Single-residue variants of a minibinder against GlcG

The target was the bacterial Glc operon protein GlcG: MFLITILNHMKRPLIPLIIIFTFIIINTNAQTQETMNLDWATKIADAAQEKAVNENWNVVIAILDQGGNLILLKRMDGTQIGSIEIAQLKAKTAFEFKRSTKVFEDMIKNGAVHLTTMPITAVEGGLPIFKNGDLIGAIGISGVTSAQDGIIAEAALKAVGLME

The starting design was an 86-residue minibinder: MEKLKKFLDEFKDIVENKDQLTHREMEKIDDKFAEVMKEVNESGSKKVESLFLKLFMESIGILKLTADKKKKLLEIIDELREAADQ

Co-folded model of the target and the binder:
């Protein structure tokens, strides 16, 4: 009898409000997390595809997440099969070295031939993806010339606000 | 060695005065690395080439310039500048 009366008298409006308020705060903070996810990868890949379509280019688009793992691979119709692996390797190189694969291509062209012995894909079309100074993934493009692949990668990141 | 020395002065200034680089700033630095690599290769100096490649590899991930990263980069820059003067 007294236990039921005490529980009714105590009325717990503050406890439910505190729980609800805490839940809202946690969910809000989770929504602002600075990591790659499939939604971001899809937006980036769609922007890359839009650029490629406008240029009448066919490419493979590879997006890596914050761990360097493939999260999205998109192959446009008519792209050669060899570009499937090459797009992923360009993205991997850009992710692991936090640099455009263009710099490795240009260094080798200018005499740094020892770089060809490294396990890298030294061909333009790979870019690291940064958000607020943090590496959140990488993009790799393959299917046209290396310069054109690079144009697509850069355009994709600019279109979604991940590059100026 | 004029391009190398100019690059080393500019890169040293960046390393000393910034804690973080933008994506665009890193791209500009990479373009200069590639441009200067041609002069370094044509010099025929194996010592200058080895130090320049060491500088290039140490610059990986310099978007965030920690105190440890700055120290390593500045040591290589100074050693490379000395080698370029010979």
């Amino acid at each position: 009898m007294f236990l039921i009366t005490i529980l009714n008298h105590m009325k717990r409006p503050l406890i439910p409000l505190i729980i609800i308020f805490t839940f809202i705060i946690i969910n809000t903070n989770a929504q602002t997390q600075e990591t790659m996810n499939l939604d971001w990868a899809t937006k980036i890949a769609d922007a890359a595809q839009e650029k490629a379509v406008n240029e009448n280019w066919n490419v493979v688009i590879a997006i890596l997440d914050q761990g360097g793992n493939l999260i999205l691979l998109k192959r446009m119709d008519g792209t050669q099969i060899g570009s499937i692996e090459i797009a992923q390797l360009k993205a991997k190189t850009a992710f692991e070295f936090k640099r455009s694969t263009k710099v490795f291509e240009d260094m080798i062209k200018n005499g740094a031939v020892h770089l060809t012995t490294m396990p890298i894909t030294a061909v333009e079309g790979g870019l690291p993806i940064f958000k607020n100074g943090d590496l959140i993934g990488a993009i790799g493009i393959s299917g046209v010339t290396s310069a054109q692949d690079g144009i697509i990668a850069e355009a994709a990141l600019k279109a979604v606000g991940l590059m100026e | 060695m004029e391009k190398l020395k100019k690059f080393l002065d500019e890169f040293k200034d960046i390393v000393e005065n910034k804690d973080q680089l933008t994506h665009r700033e890193m791209e500009k630095i990479d373009d200069k690395f590639a441009e200067v690599m041609k002069e370094v290769n044509e010099s025929g100096s194996k010592k200058v080439e080895s130090l320049f490649l060491k500088l290039f590899m140490e610059s990986i991930g310099i978007l965030k310039l920690t105190a440890d990263k700055k120290k390593k980069l500045l040591e290589i820059i100074d050693e490379l500048r000395e080698a370029a003067d010979q």

All structures and shifts in binding described here were computed predictions, not laboratory observations.

The first variant, F33W, was predicted to be neutral relative to the starting design, which remained the incumbent. Both aromatic side chains, on the binder's second helix, only grazed target R99 and M107. Although some contacts shifted elsewhere, the larger ring found no additional surface to cover.

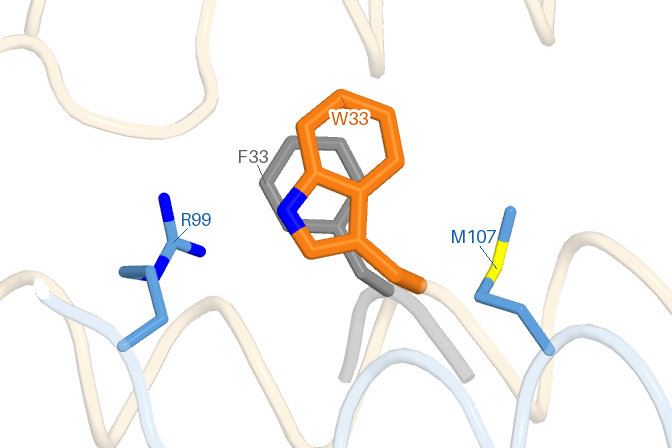
F33W beside target R99 and M107, with the old side chain in gray, the new one in orange and target residues in blue. In every panel, a dashed line is a polar contact in that particular model; a bond that most other predictions lack is treated as absent in the text.

R24K, also on the second helix, left predicted affinity about the same and was not kept. The arginine lay near the like charge of target K158, whereas the lysine made no consistent contact. Any relief of repulsion may have been offset by a lost hydrogen bond between binder S59 and target R99.

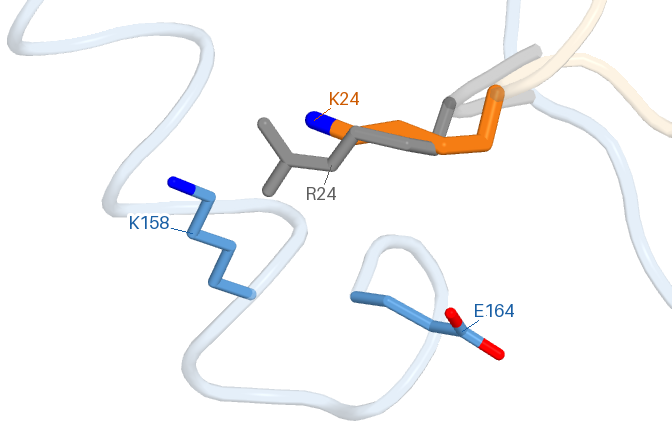
R24K with target K158 and E164.

G61D, in the loop after the third helix, was expected neither to help nor to hurt. The glycine had only brushed target F97 and K98, while the aspartate lay against K98 and formed a salt bridge with it. Binder S59 again lost a hydrogen bond to target R99. The new charge pair brought no net advantage, and the glycine stayed.

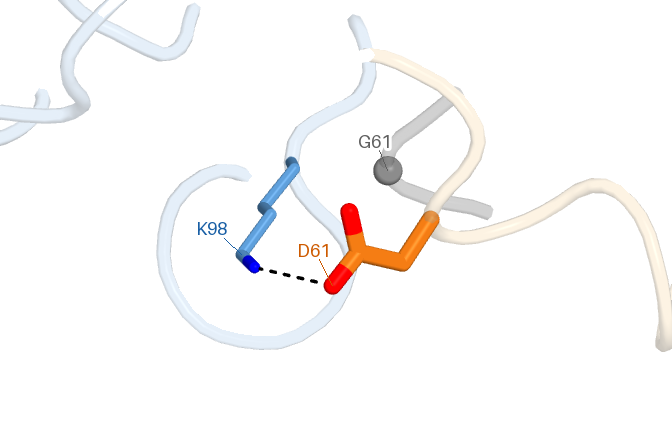
G61D with target K98.

Predicted affinity fell with D30N on the second helix, and the change was rejected. The aspartate had rested against target R99 and V103 and formed a salt bridge with R99. Asparagine kept that packing but offered the arginine only an uncharged hydrogen-bonding partner, and binder F56, M57 and S59 each lost a contact nearby. Because the two side chains are almost the same size, the missing charge was the likely cause.

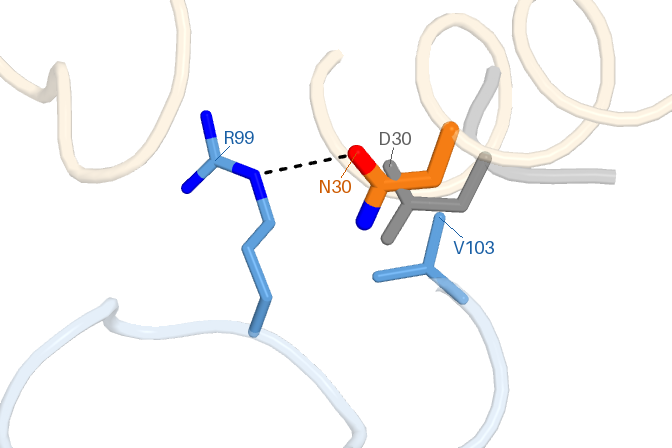
D30N with target R99 and V103.

A34M, one helical turn further along, was predicted to be strongly deleterious and was discarded. The alanine sat against target D106, and its backbone formed a hydrogen bond with target N110. With methionine, the complex could not be modelled reliably, so there were no new contacts to examine. One plausible reading was that the helix approached the target too closely here to admit a long side chain.

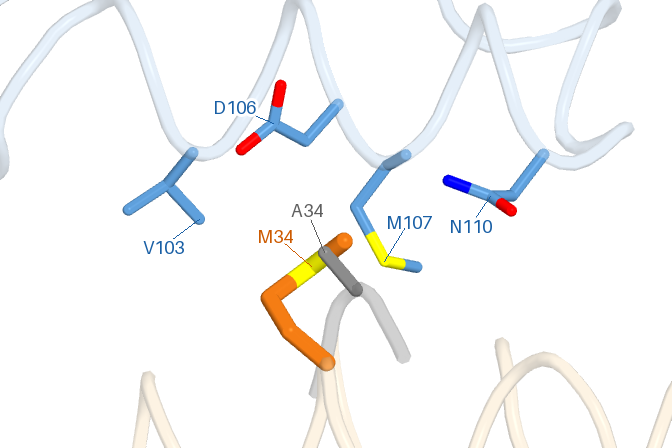
A34M with target V103, D106, M107 and N110.

The loop change G61Q made little difference to predicted affinity and was set aside. Unlike glycine, glutamine reached the backbone of target E96 with a hydrogen bond, amid mixed gains and losses elsewhere. As with aspartate, an extra polar contact from this position did not improve the design.

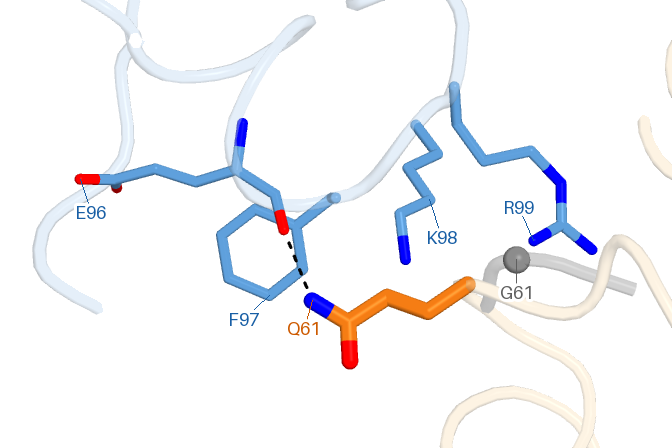
G61Q with target E96, F97, K98 and R99.

I60S, at the adjacent loop position, was predicted to be beneficial, and this variant became the incumbent. Isoleucine had leaned on target F97 and R99, whereas serine formed a hydrogen bond with R99. Binder S59 gave up its hydrogen bonds to that arginine, while binder M26 met target F130 and binder R24 bonded to the backbone of target E164. A polar residue may have suited the surroundings of the arginine better than a branched hydrocarbon, or removing the isoleucine may have let the binder settle differently.

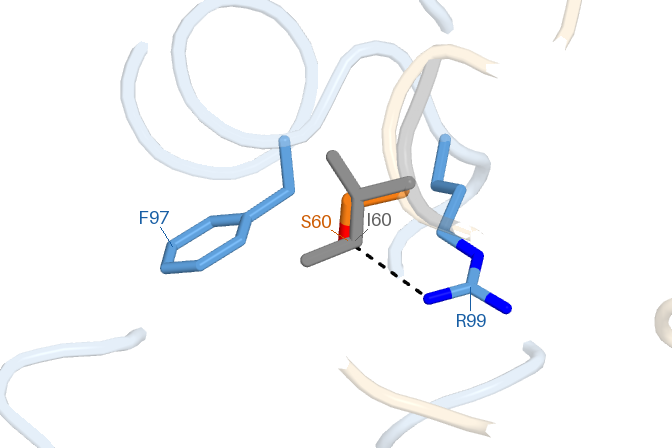
I60S with target F97 and R99.

Predicted affinity rose when E27L was added on the second helix, making I60S/E27L the incumbent. The glutamate had been close to another negative charge, target E154, whereas leucine made a nonpolar contact with target M163. Binder T22 and H23 gained packing against target E164 and P128, respectively, and binder D31 formed a salt bridge with target K102. The benefit probably combined relief of repulsion with better hydrophobic packing, although this variant could not separate the two.

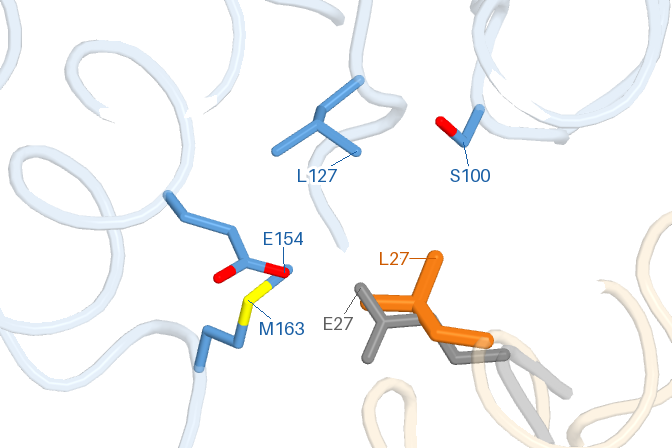
E27L with target S100, L127, E154 and M163.

K64N, in the loop after the third helix, was predicted to be neutral, so the incumbent stood. The lysine had touched target G133 and formed a salt bridge with target D134. Asparagine replaced these contacts with a hydrogen bond to the G133 backbone, suggesting that this particular charge pair was replaceable.

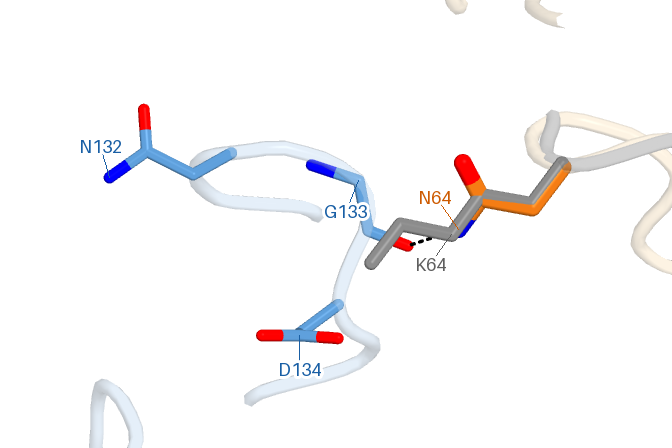
K64N with target N132, G133 and D134.

On the second helix, M37I was expected to hurt and was not adopted. Methionine extended across target M107, N110 and A112, but isoleucine no longer reached A112. Binder K38 and N41 also lost their respective contacts with target N110 and G111. Hydrophobic character alone thus appeared insufficient, and the site seemed to prefer the length and flexibility of an unbranched chain.

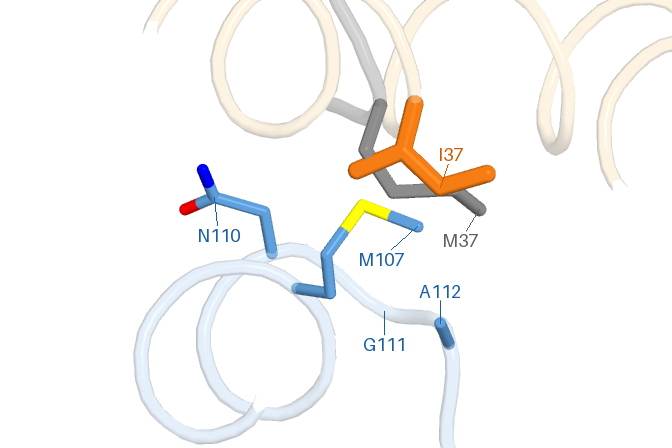
M37I with target M107, N110, G111 and A112.

The next variant, D30Q, was predicted to be deleterious, and the aspartate was retained. Glutamine still lay against target R99 and V103 and added a hydrogen bond to the backbone of target S100, but the salt bridge was gone. Amides of different lengths had now both fallen short, supporting the inference that target R99 favored a negatively charged partner here.

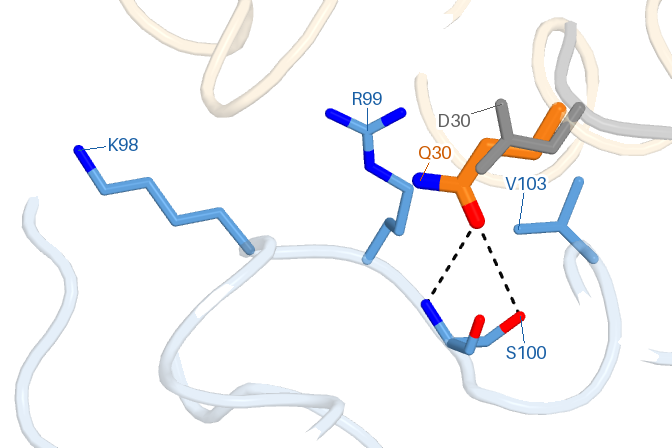
D30Q with target K98, R99, S100 and V103.

With S60Q in the loop, predicted affinity held roughly steady, and serine was kept. In the incumbent, the serine formed hydrogen bonds with target R99 and the backbone of target F97, whereas glutamine only skimmed these residues and target E96. Since those bonds could be lost at little cost, the earlier benefit of I60S may have owed more to removing isoleucine than to any specific bond made by serine.

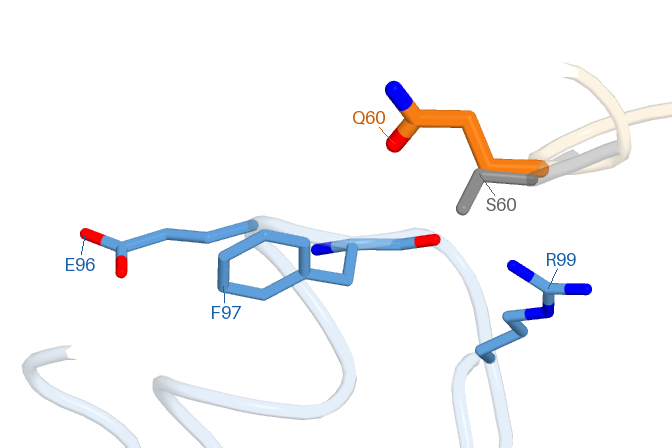
S60Q with target E96, F97 and R99.

L63K, further along the loop, was predicted to be neutral and was not carried forward. Lysine preserved the leucine's contact with target F130, presumably through its hydrocarbon stem, and added packing on target G133 and a salt bridge with target E164. Binder M57 gained contact with target M118, but binder L27 parted from target M163, so the effects may have cancelled.

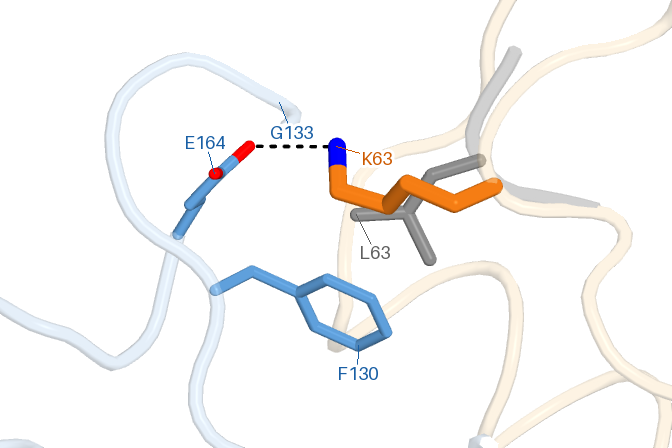
L63K with target F130, G133 and E164.

E49R, a charge reversal on the third helix, had no appreciable effect on predicted affinity and left the incumbent in place. The glutamate scarcely reached target G111, and the arginine found no lasting partner, as might be expected at the margin of the interface.

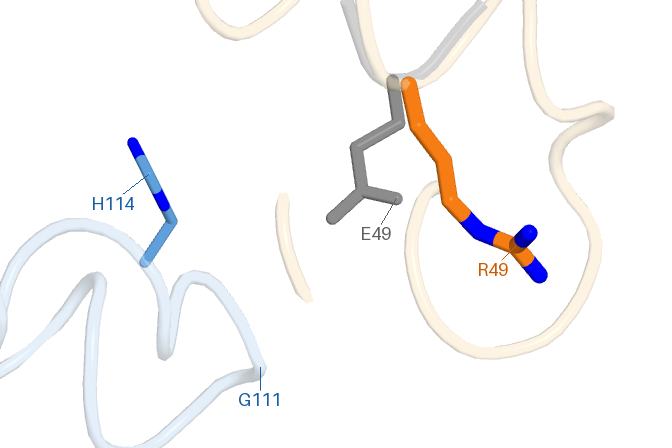
E49R with target G111 and H114.

N41H, on the second helix, was expected to leave binding essentially unchanged, and asparagine was retained. Both residues rested against target G111. Glycine presents little besides backbone, which may explain why the ring gained nothing over the amide.

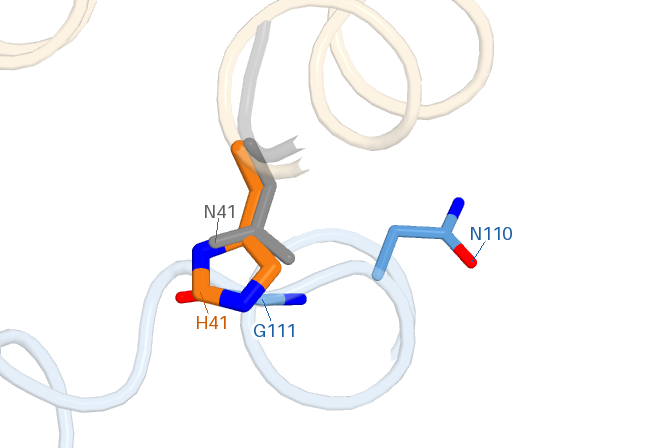
N41H with target N110 and G111.

Predicted affinity fell sharply with D30A, which was rejected. Alanine still touched target V103 but lost both the packing and the salt bridge with target R99. Further away, binder T22 separated from target E164, and binder H23 from target P128 and M163. The penalty exceeded those of the amides, suggesting that contact with the arginine mattered in addition to charge.

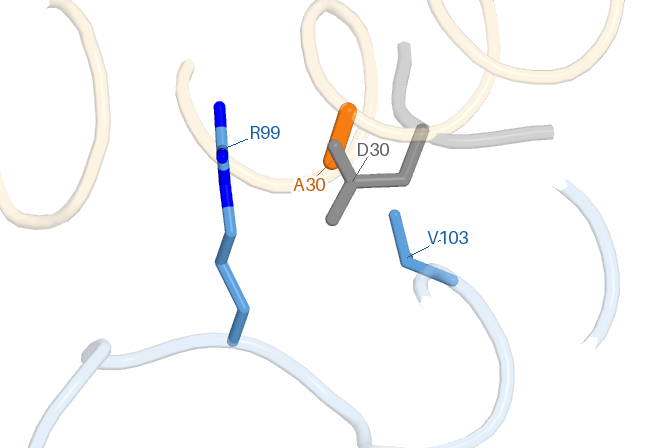
D30A with target R99 and V103.

The best design overall was I60S/E27L, which had a confidently modelled interface and was predicted to bind far better than the starting design: MEKLKKFLDEFKDIVENKDQLTHREMLKIDDKFAEVMKEVNESGSKKVESLFLKLFMESSGILKLTADKKKKLLEIIDELREAADQ

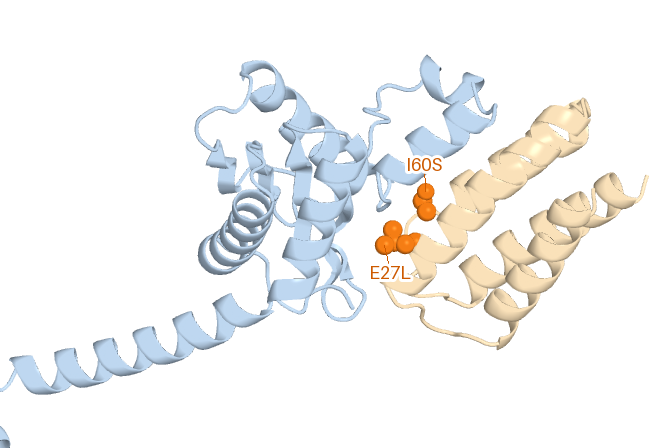
The final complex, with the target in pale blue, the binder in pale orange and the I60S/E27L side chains as orange spheres.

Taken together, the predictions favored a binder whose second helix carried an aspartate at position 30 to pair with target R99, a small alanine at 34 against target D106 and M107, and a long, flexible methionine at 37 spanning target M107, N110 and A112. They also favored a nonpolar leucine at binder position 27 beside target M163, and a polar serine or glutamine at loop position 60. In the final model, binder F56 lay against target R99, V103, F104 and M107, and binder H23 against target P128, F130 and M163, but neither position was varied, so their preferences remained untested.

The predictions disfavored an uncharged residue at binder position 30, a bulky methionine at 34, a branched isoleucine at 37 or 60, and an acid at 27 close to target E154. Binder positions 24, 33, 41, 49, 61, 63 and 64 tolerated the changes tried, and new salt bridges or hydrogen bonds from these positions gave no predicted gain in affinity.